This site on the SnoaL-like protein from Geodermatophilus tzadiensis poses a mixed chemical problem. It consists largely of loops rich in glycine, alanine and proline, which offer few large side chains to grip, and it places acidic residues near an arginine and a hydrophobic patch.

Target sequence: MVDAFNDGRVDELVADTTADYRYSDPFLGAVDGAAAHEALMRQVLERFPDRRMELLECWVAEGVEVARYRWTGTPADGGAPVEVLFVAVLEFEDGHLRRWANHRS

Starting antibody Fv: VH: EVQLQQSGAELVKPGASVKLSCTASGFTSTKAFYHWVKQRPEQGLEWIGRIFQGNGDTKYDPKFQGKATITADTSSNAAYLQLSSLTSEDTAVYFCARGVNGRHYWGQGTLVTVSS VL: DIVLTQSPASLAVSLGQRATISCRASESLYFFGDNDLHWYQQKPGQPPKLLIYRASTLQSGIPTRFSGSGSRTDFTLTINPVEADDVATYYCQQTESAVSAFGGGTKLEIK

Backbone model:
Amino acid sequence: MVDAFNDGRVDELVADTTADYRYSDPFLGAVDGAAAHEALMRQVLERFPDRRMELLECWVAEGVEVARYRWTGTPADGGAPVEVLFVAVLEFEDGHLRRWANHRS
Amino acid sequence: EVQLQQSGAELVKPGASVKLSCTASGFTSTKAFYHWVKQRPEQGLEWIGRIFQGNGDTKYDPKFQGKATITADTSSNAAYLQLSSLTSEDTAVYFCARGVNGRHYWGQGTLVTVSS
Amino acid sequence: DIVLTQSPASLAVSLGQRATISCRASESLYFFGDNDLHWYQQKPGQPPKLLIYRASTLQSGIPTRFSGSGSRTDFTLTINPVEADDVATYYCQQTESAVSAFGGGTKLEIK
């Protein structure tokens, strides 16, 4: 997951999702479906060509993964470098990703 | 003091190429974007494209694809704009701009005159 | 491509009065928590000078009589009160898209 995002392979992050997949993010808002989330990630890659996600901690439970990430990037408009700490909650249904919700920590 | 110094005015013939430079001083960061902006006489600002200094990533306005090539040299802290196949429509002042930590710096502009 | 439409193209205002300049975007400029719309002042023979960063943030060294407002697609630059030094052309710029663009400009003159 982290390596795919950092390498720009964002299609891989949503390759195995449920039909009712949903993504939400405190900065990007919410989108329904893998295709919409992939398009949103491609906009992020274009805006922040040096973006990186760093996995800090990960907890796995039945049907749920919770992870803390450090997200960094330099905005193309010349603003200050961005650093945000996220907590991501990933919910699975029968091994398929159903929801991905980012929260600021 | 932070400054962007652009190369001097150019007088060039149609069909030629020209390479403009923009050198940053007073900066230590390699996490910056260089933007190039065109302004024809008595006209508005046109965004040409930008380069991220750190990895060389570029983007161009489609109407400058094939006309403009933007490069950067991290060791000299400089960015370059090459214009090819020059015509009278390329006669303009060309500005470079550099964004860093929420601050925007502009060069003084370089006049390119394309004359037969 | 995101198109910016500035209005008016020119504006004449008496000294001490308010000037209002509009910029409308063809798509929302709200991205990653900010509206990526900036305002510049340009005087003849000079490079553009940043006034307002991300819709409403006044750049350091810019007088408080300049202010920006708006969100998503509709943005306003306000100069109040207008002074003689404000005679210039004003541009909005969007940086929401990887391909940036400027508005067509608004010339401000003193009546």

Binder residues are marked HC (heavy chain) or LC (light chain) and numbered sequentially along each chain; unmarked residues belong to the target. Each step makes replacements in the template, the best design so far. All structures and outcomes here are computed, not measured.

## Step 1: CDR-H3, L1 and L3

The binder with HC Asn101→Leu and LC Phe32→Tyr, Thr95→Pro and Ala98→Thr is predicted to underperform the template. In the template, LC Phe32 lies against Phe27, Leu28, Phe48 and Trp71, LC Thr95 against Asp77 and LC Ala98 against Glu46, while HC Asn101 only grazes the target. A hydroxyl may suit that hydrophobic patch poorly, but the variant has no reliable pose and no replacement can be singled out.

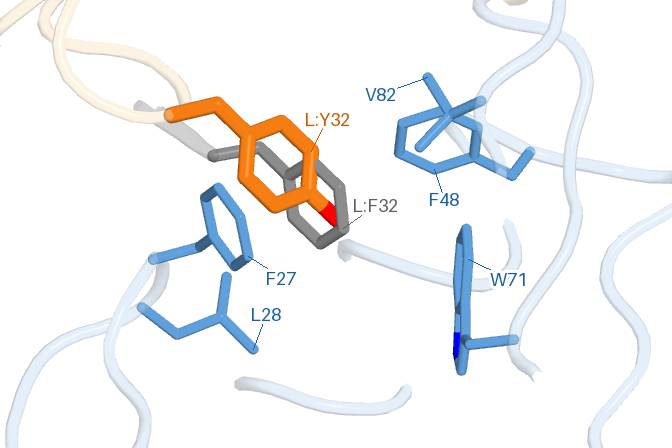
LC Phe32→Tyr, overlaid on the template's pose near Phe27, Leu28, Phe48 and Trp71, with the old side chain gray, the new one orange and target residues blue. Dashes in these pictures mark polar contacts in a single prediction; the description keeps to bonds found in a majority of the models.

## Step 2: LC position 53

Bearing LC Tyr53→Val, the binder is expected to bind less strongly. This framework tyrosine rests on Asp77 and hydrogen-bonds to both it and the Gly79 backbone. Valine lacks the reach and the hydroxyl, which probably explains why no convincing pose emerges.

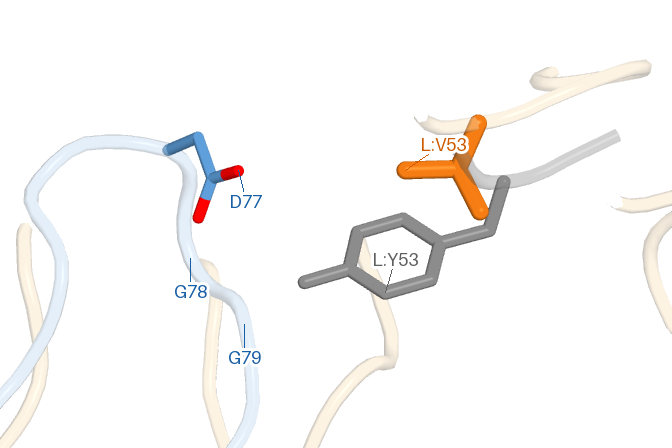
LC Tyr53→Val with Asp77, Gly78 and Gly79.

## Step 3: LC position 96

As a result of LC Glu96→Leu, predicted affinity decreases. The CDR-L3 glutamate only brushes Gln43 and Arg47. Leucine may suit these polar neighbours poorly, but such faint contacts do not explain why the pose becomes uncertain.

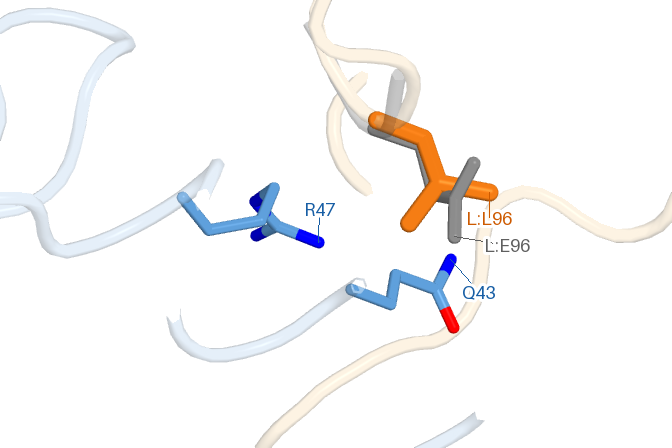
LC Glu96→Leu with Gln43 and Arg47.

## Step 4: HC position 33

Set against the template, HC Phe33→Leu is computed to be worse. The CDR-H1 ring spans Pro49, Thr74, Pro75 and Ala76, and the variant finds no dependable pose. Leucine keeps the hydrophobicity, so the broad aromatic face probably matters.

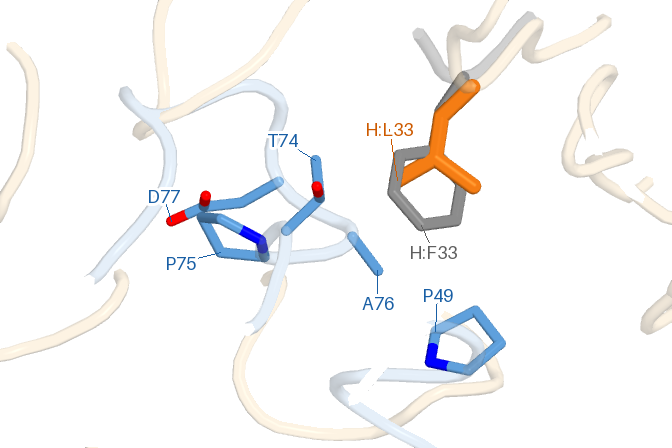
LC-independent CDR-H1 replacement HC Phe33→Leu, overlaid on the template's pose near Pro49, Thr74, Pro75 and Ala76.

## Step 5: CDR-H2, H3 and L3

Once HC Phe52→Tyr, Val100→Ser and Gly102→Asp and LC Glu96→Tyr are made, the modelled binder grips more tightly. The pose shifts, and LC Tyr96 now leans on Gln43. HC Tyr52 keeps Pro49 but trades Asp50 and Thr74 for Ala76, while HC Lys31 takes up those two. HC Ser100 remains peripheral, and HC Asp102 loses the glycine's backbone hydrogen bond to Gly78. Credit cannot be divided, and all four replacements enter the template.

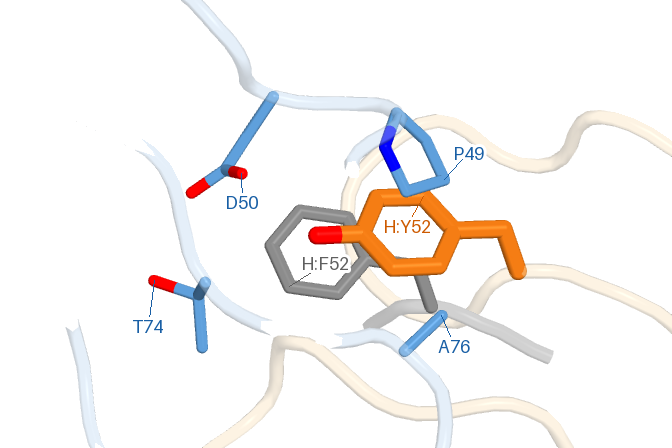
HC Phe52→Tyr with Pro49, Asp50, Thr74 and Ala76.

## Step 6: HC position 99

The predicted effect of HC Gly99→Tyr is stronger binding. Both residues merely skim Asp77 and Gly78, but the pose shifts again. HC Tyr52 gains a hydrogen bond to Asp50, HC Phe33 meets Pro75, and HC Lys31 gives up its Asp50 salt bridge and settles on Pro81. The added bulk in CDR-H3 may help by reseating the binder, and it is carried forward.

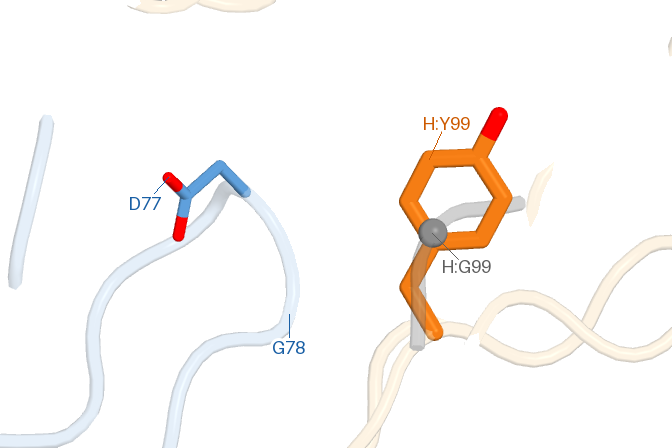
HC Gly99→Tyr with Asp77 and Gly78.

## Step 7: CDR-H2 and L1

The binder with HC Gly54→Pro and LC Gly33→Glu and Asp34→Phe roughly matches the template in predicted binding. None of the original residues touches the target steadily, and afterwards only LC Glu33 does, at Phe27. A carboxylate probably gains little from that ring. The template stays.

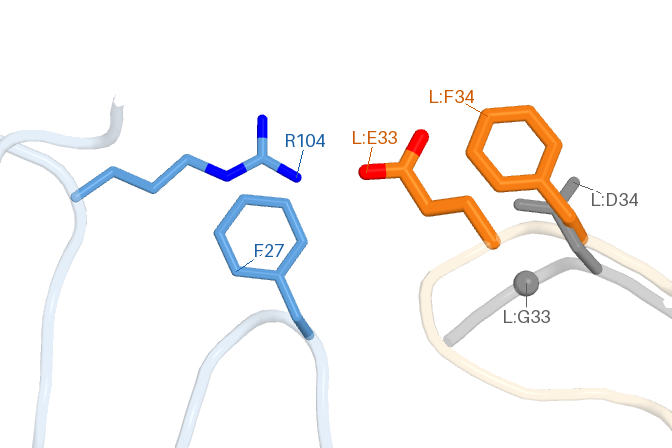
LC Gly33→Glu and Asp34→Phe with Phe27 and Arg104.

## Step 8: CDR-H3 and L1

Bearing HC Asn101→Asp and LC Phe31→Ile and Asp34→Phe, the binder is predicted to bind more strongly. HC Asp101 preserves the asparagine's backbone hydrogen bond to Gly78. LC Ile31 keeps Arg47 but releases Leu28 and Gln43, and LC Phe34 just reaches Asp77. These contacts do not explain the gain, but all three replacements join the template.

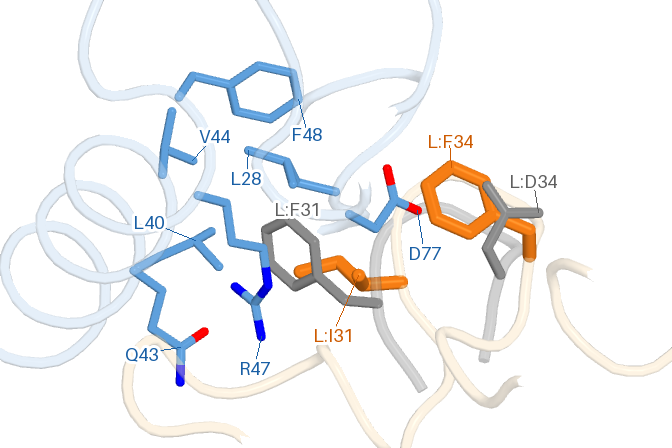
LC Phe31→Ile and Asp34→Phe with Leu28, Gln43, Arg47 and Asp77.

## Step 9: HC position 99

As a result of HC Tyr99→Gly, computed affinity falls steeply. In this template the tyrosine presses on Asp77, whereas glycine only grazes Gly78. The hydrogen bonds from HC Asp101 to Gly78 and HC Tyr52 to Thr74 also disappear. Together with step 6, this suggests that the ring supports neighbouring contacts as well as its own.

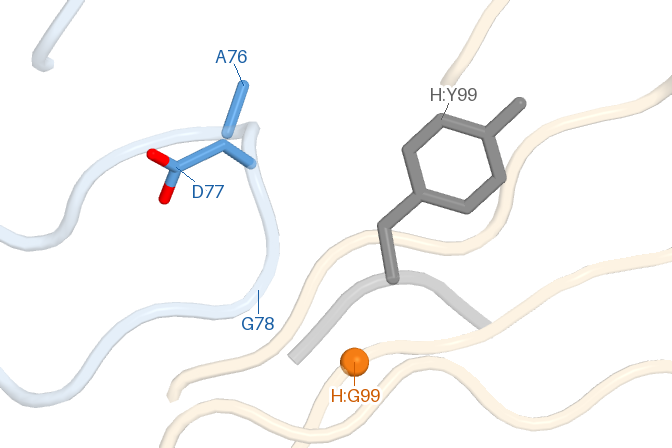
HC Tyr99→Gly with Ala76, Asp77 and Gly78.

## Step 10: CDR-H3, L2 and L3

The variant with HC Asp101→Glu and LC Arg54→Lys and Ala98→Asn is predicted to be far worse than the template. The Gly78 backbone bond and the Asp77 salt bridge survive, and LC Asn98 adds a hydrogen bond to Glu46. However, HC Tyr99 and LC Tyr53 both stop packing against Asp77, a loss that may outweigh the new polar contacts.

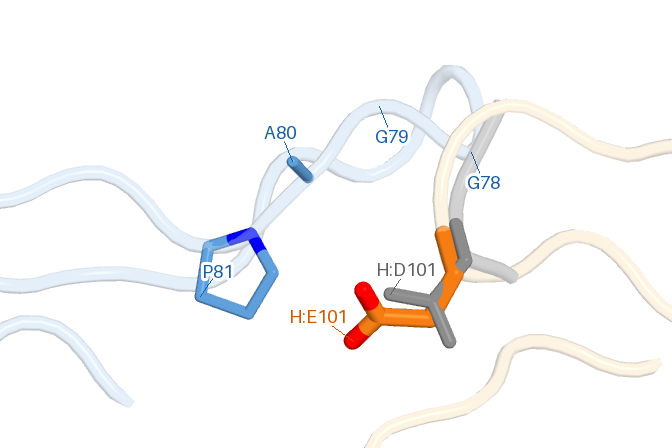
HC Asp101→Glu with Gly78, Gly79, Ala80 and Pro81.

## Step 11: CDR-H2, H3 and the LC framework

Once HC Asp57→Phe and Tyr99→Glu and LC Tyr53→His are made, the expected grip is much looser. No trustworthy pose remains. HC Asp57 ordinarily rests on Pro49 and both tyrosines on Asp77. Removing those rings and introducing an acid near Asp77 are plausible causes, though neither is isolated here.

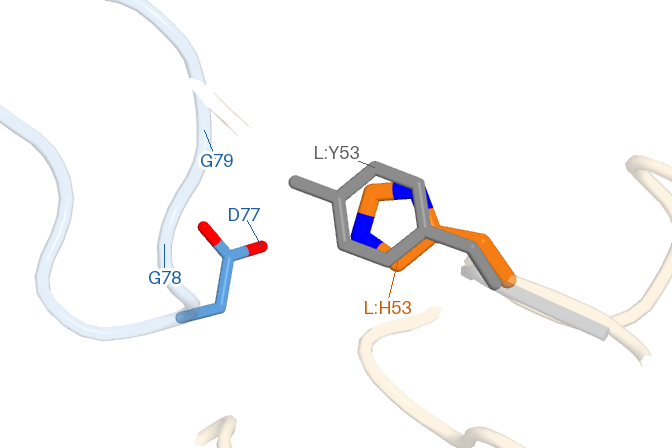
LC Tyr53→His, overlaid on the template's pose near Asp77, Gly78 and Gly79.

## Step 12: HC position 55

The likely effect of HC Asn55→Arg, as modelled, is much weaker binding. The CDR-H2 asparagine hydrogen-bonds to the Pro49 backbone. Arginine instead lies against Asp50 without forming a salt bridge, and HC Tyr52 loses Thr74. A short, well-placed donor seems to serve better than a long, charged one.

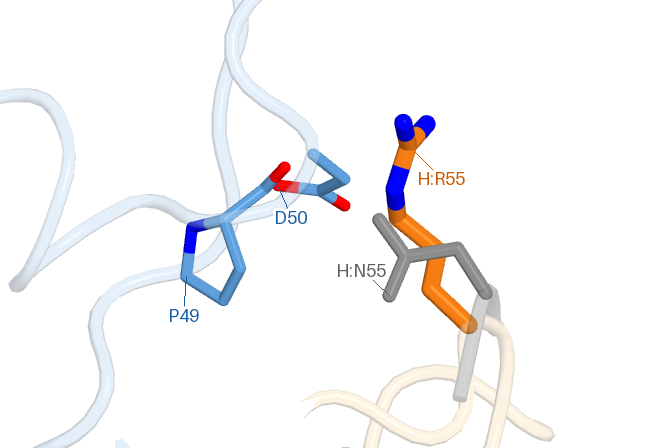
HC Asn55→Arg with Pro49 and Asp50.

## Step 13: CDR-H3, L1 and L3

The binder with HC Ser100→Asp and His104→Ser and LC Phe32→Leu and Tyr96→Phe is predicted to fall far short of the template. HC Ser100 is marginal, but HC His104 hydrogen-bonds to the Asp77 backbone, LC Phe32 covers Leu28, Arg47 and Phe48, and LC Tyr96 engages Arg47. With several contacts altered and no reliable pose, the cause stays open.

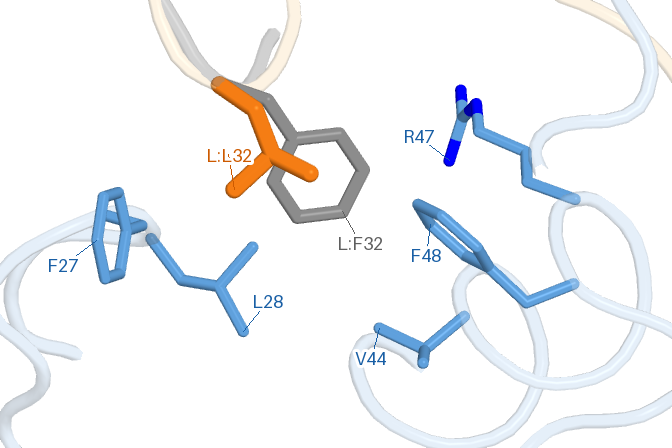
LC Phe32→Leu, overlaid on the template's pose near Phe27, Leu28, Arg47 and Phe48.

## Step 14: LC position 36

Bearing LC Asp36→Asn, the binder has about the same predicted strength. The CDR-L1 aspartate sits against the like-charged Asp77, while asparagine only brushes Asp77 and Arg47. Removing the charge apparently achieves little by itself, and the template stays.

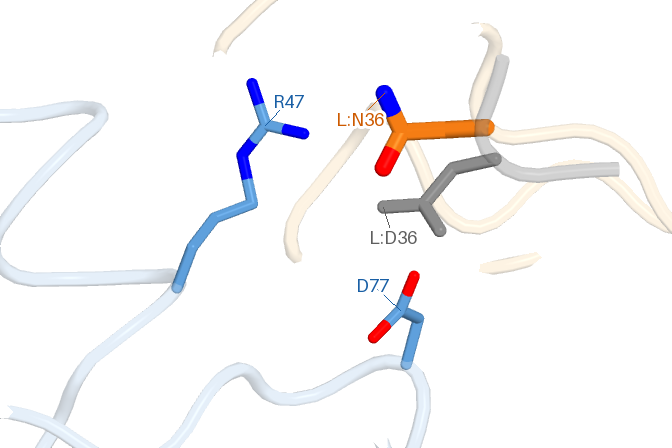
LC Asp36→Asn with Arg47 and Asp77.

## Step 15: HC position 100

With HC Ser100→Val, computed affinity roughly holds. Both residues barely reach Gly78, and although hydrogen bonds to Ala80 and Gln43 appear elsewhere, they bring no clear benefit. This reversal suggests that the serine from step 5 contributes little here, though it stays in the template.

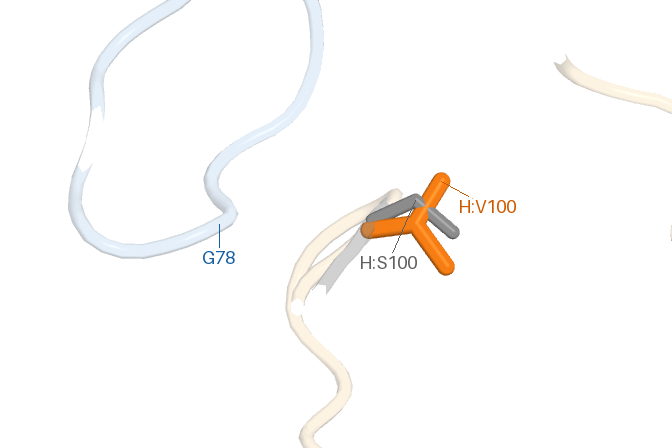
HC Ser100→Val with Gly78.

## Step 16: LC position 36

Compared with the template, LC Asp36→Gly is predicted to be better. Glycine leaves Asp77 alone and makes no steady contact. Elsewhere, HC Lys31 and HC Lys59 form salt bridges with Asp50 and Glu46, and HC His35 bonds to the Ala76 backbone. Since asparagine also removes the charge without helping, extra room or backbone freedom probably contributes. The replacement is kept.

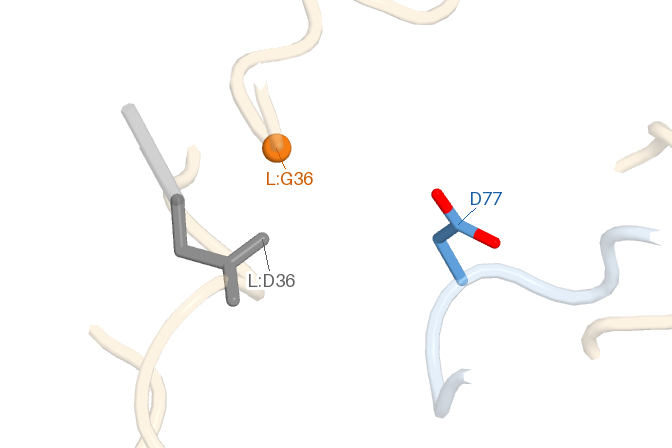
LC Asp36→Gly with Asp77.

## What the target wants

The best design combines steps 5, 6, 8 and 16. It has a confidently modelled interface and is predicted to bind far better than the starting Fv.

Final sequence: VH: EVQLQQSGAELVKPGASVKLSCTASGFTSTKAFYHWVKQRPEQGLEWIGRIYQGNGDTKYDPKFQGKATITADTSSNAAYLQLSSLTSEDTAVYFCARYSDDRHYWGQGTLVTVSS VL: DIVLTQSPASLAVSLGQRATISCRASESLYIFGFNGLHWYQQKPGQPPKLLIYRASTLQSGIPTRFSGSGSRTDFTLTINPVEADDVATYYCQQTYSAVSAFGGGTKLEIK

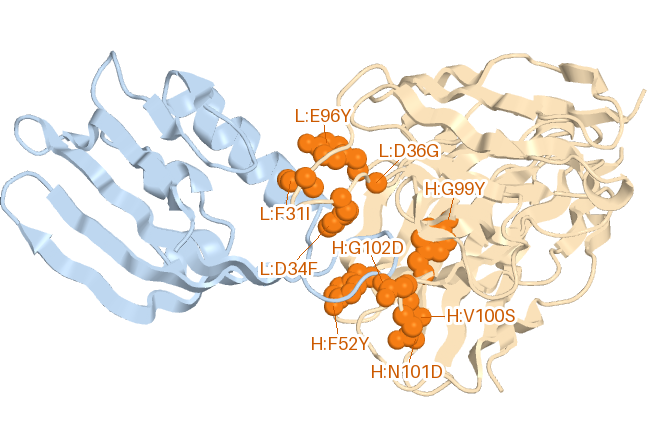
The final complex, with the target pale blue, the binder pale orange and side chains that differ from the start as orange spheres.

The predictions favor enclosing Asp77 and its loop with tyrosines at HC 99 and LC 53, a salt bridge from LC Arg54, and hydrogen bonds to the target's backbone from HC His35, His104, Asp101 and Asp102. At nearby LC 36, they prefer glycine to aspartate or asparagine.

Around Pro49, they favor an aromatic face at HC 33 and a short hydrogen-bond donor at HC 55, with HC Tyr52 and HC Lys31 engaging Asp50. HC Arg50 and HC Lys59 hold Glu46, while LC Tyr96 and LC Ala98 lie against Arg47. LC Phe32 covers the hydrophobic patch of Phe27, Phe48, Trp71, Val82 and Val84, flanked by LC Phe34, although neither is tested alone.

The predictions argue against shrinking the rings at HC 33, HC 99 or LC 53, and against arginine at HC 55 or leucine at LC 96. An added polar contact is not expected to pay if it costs the packing around Asp77.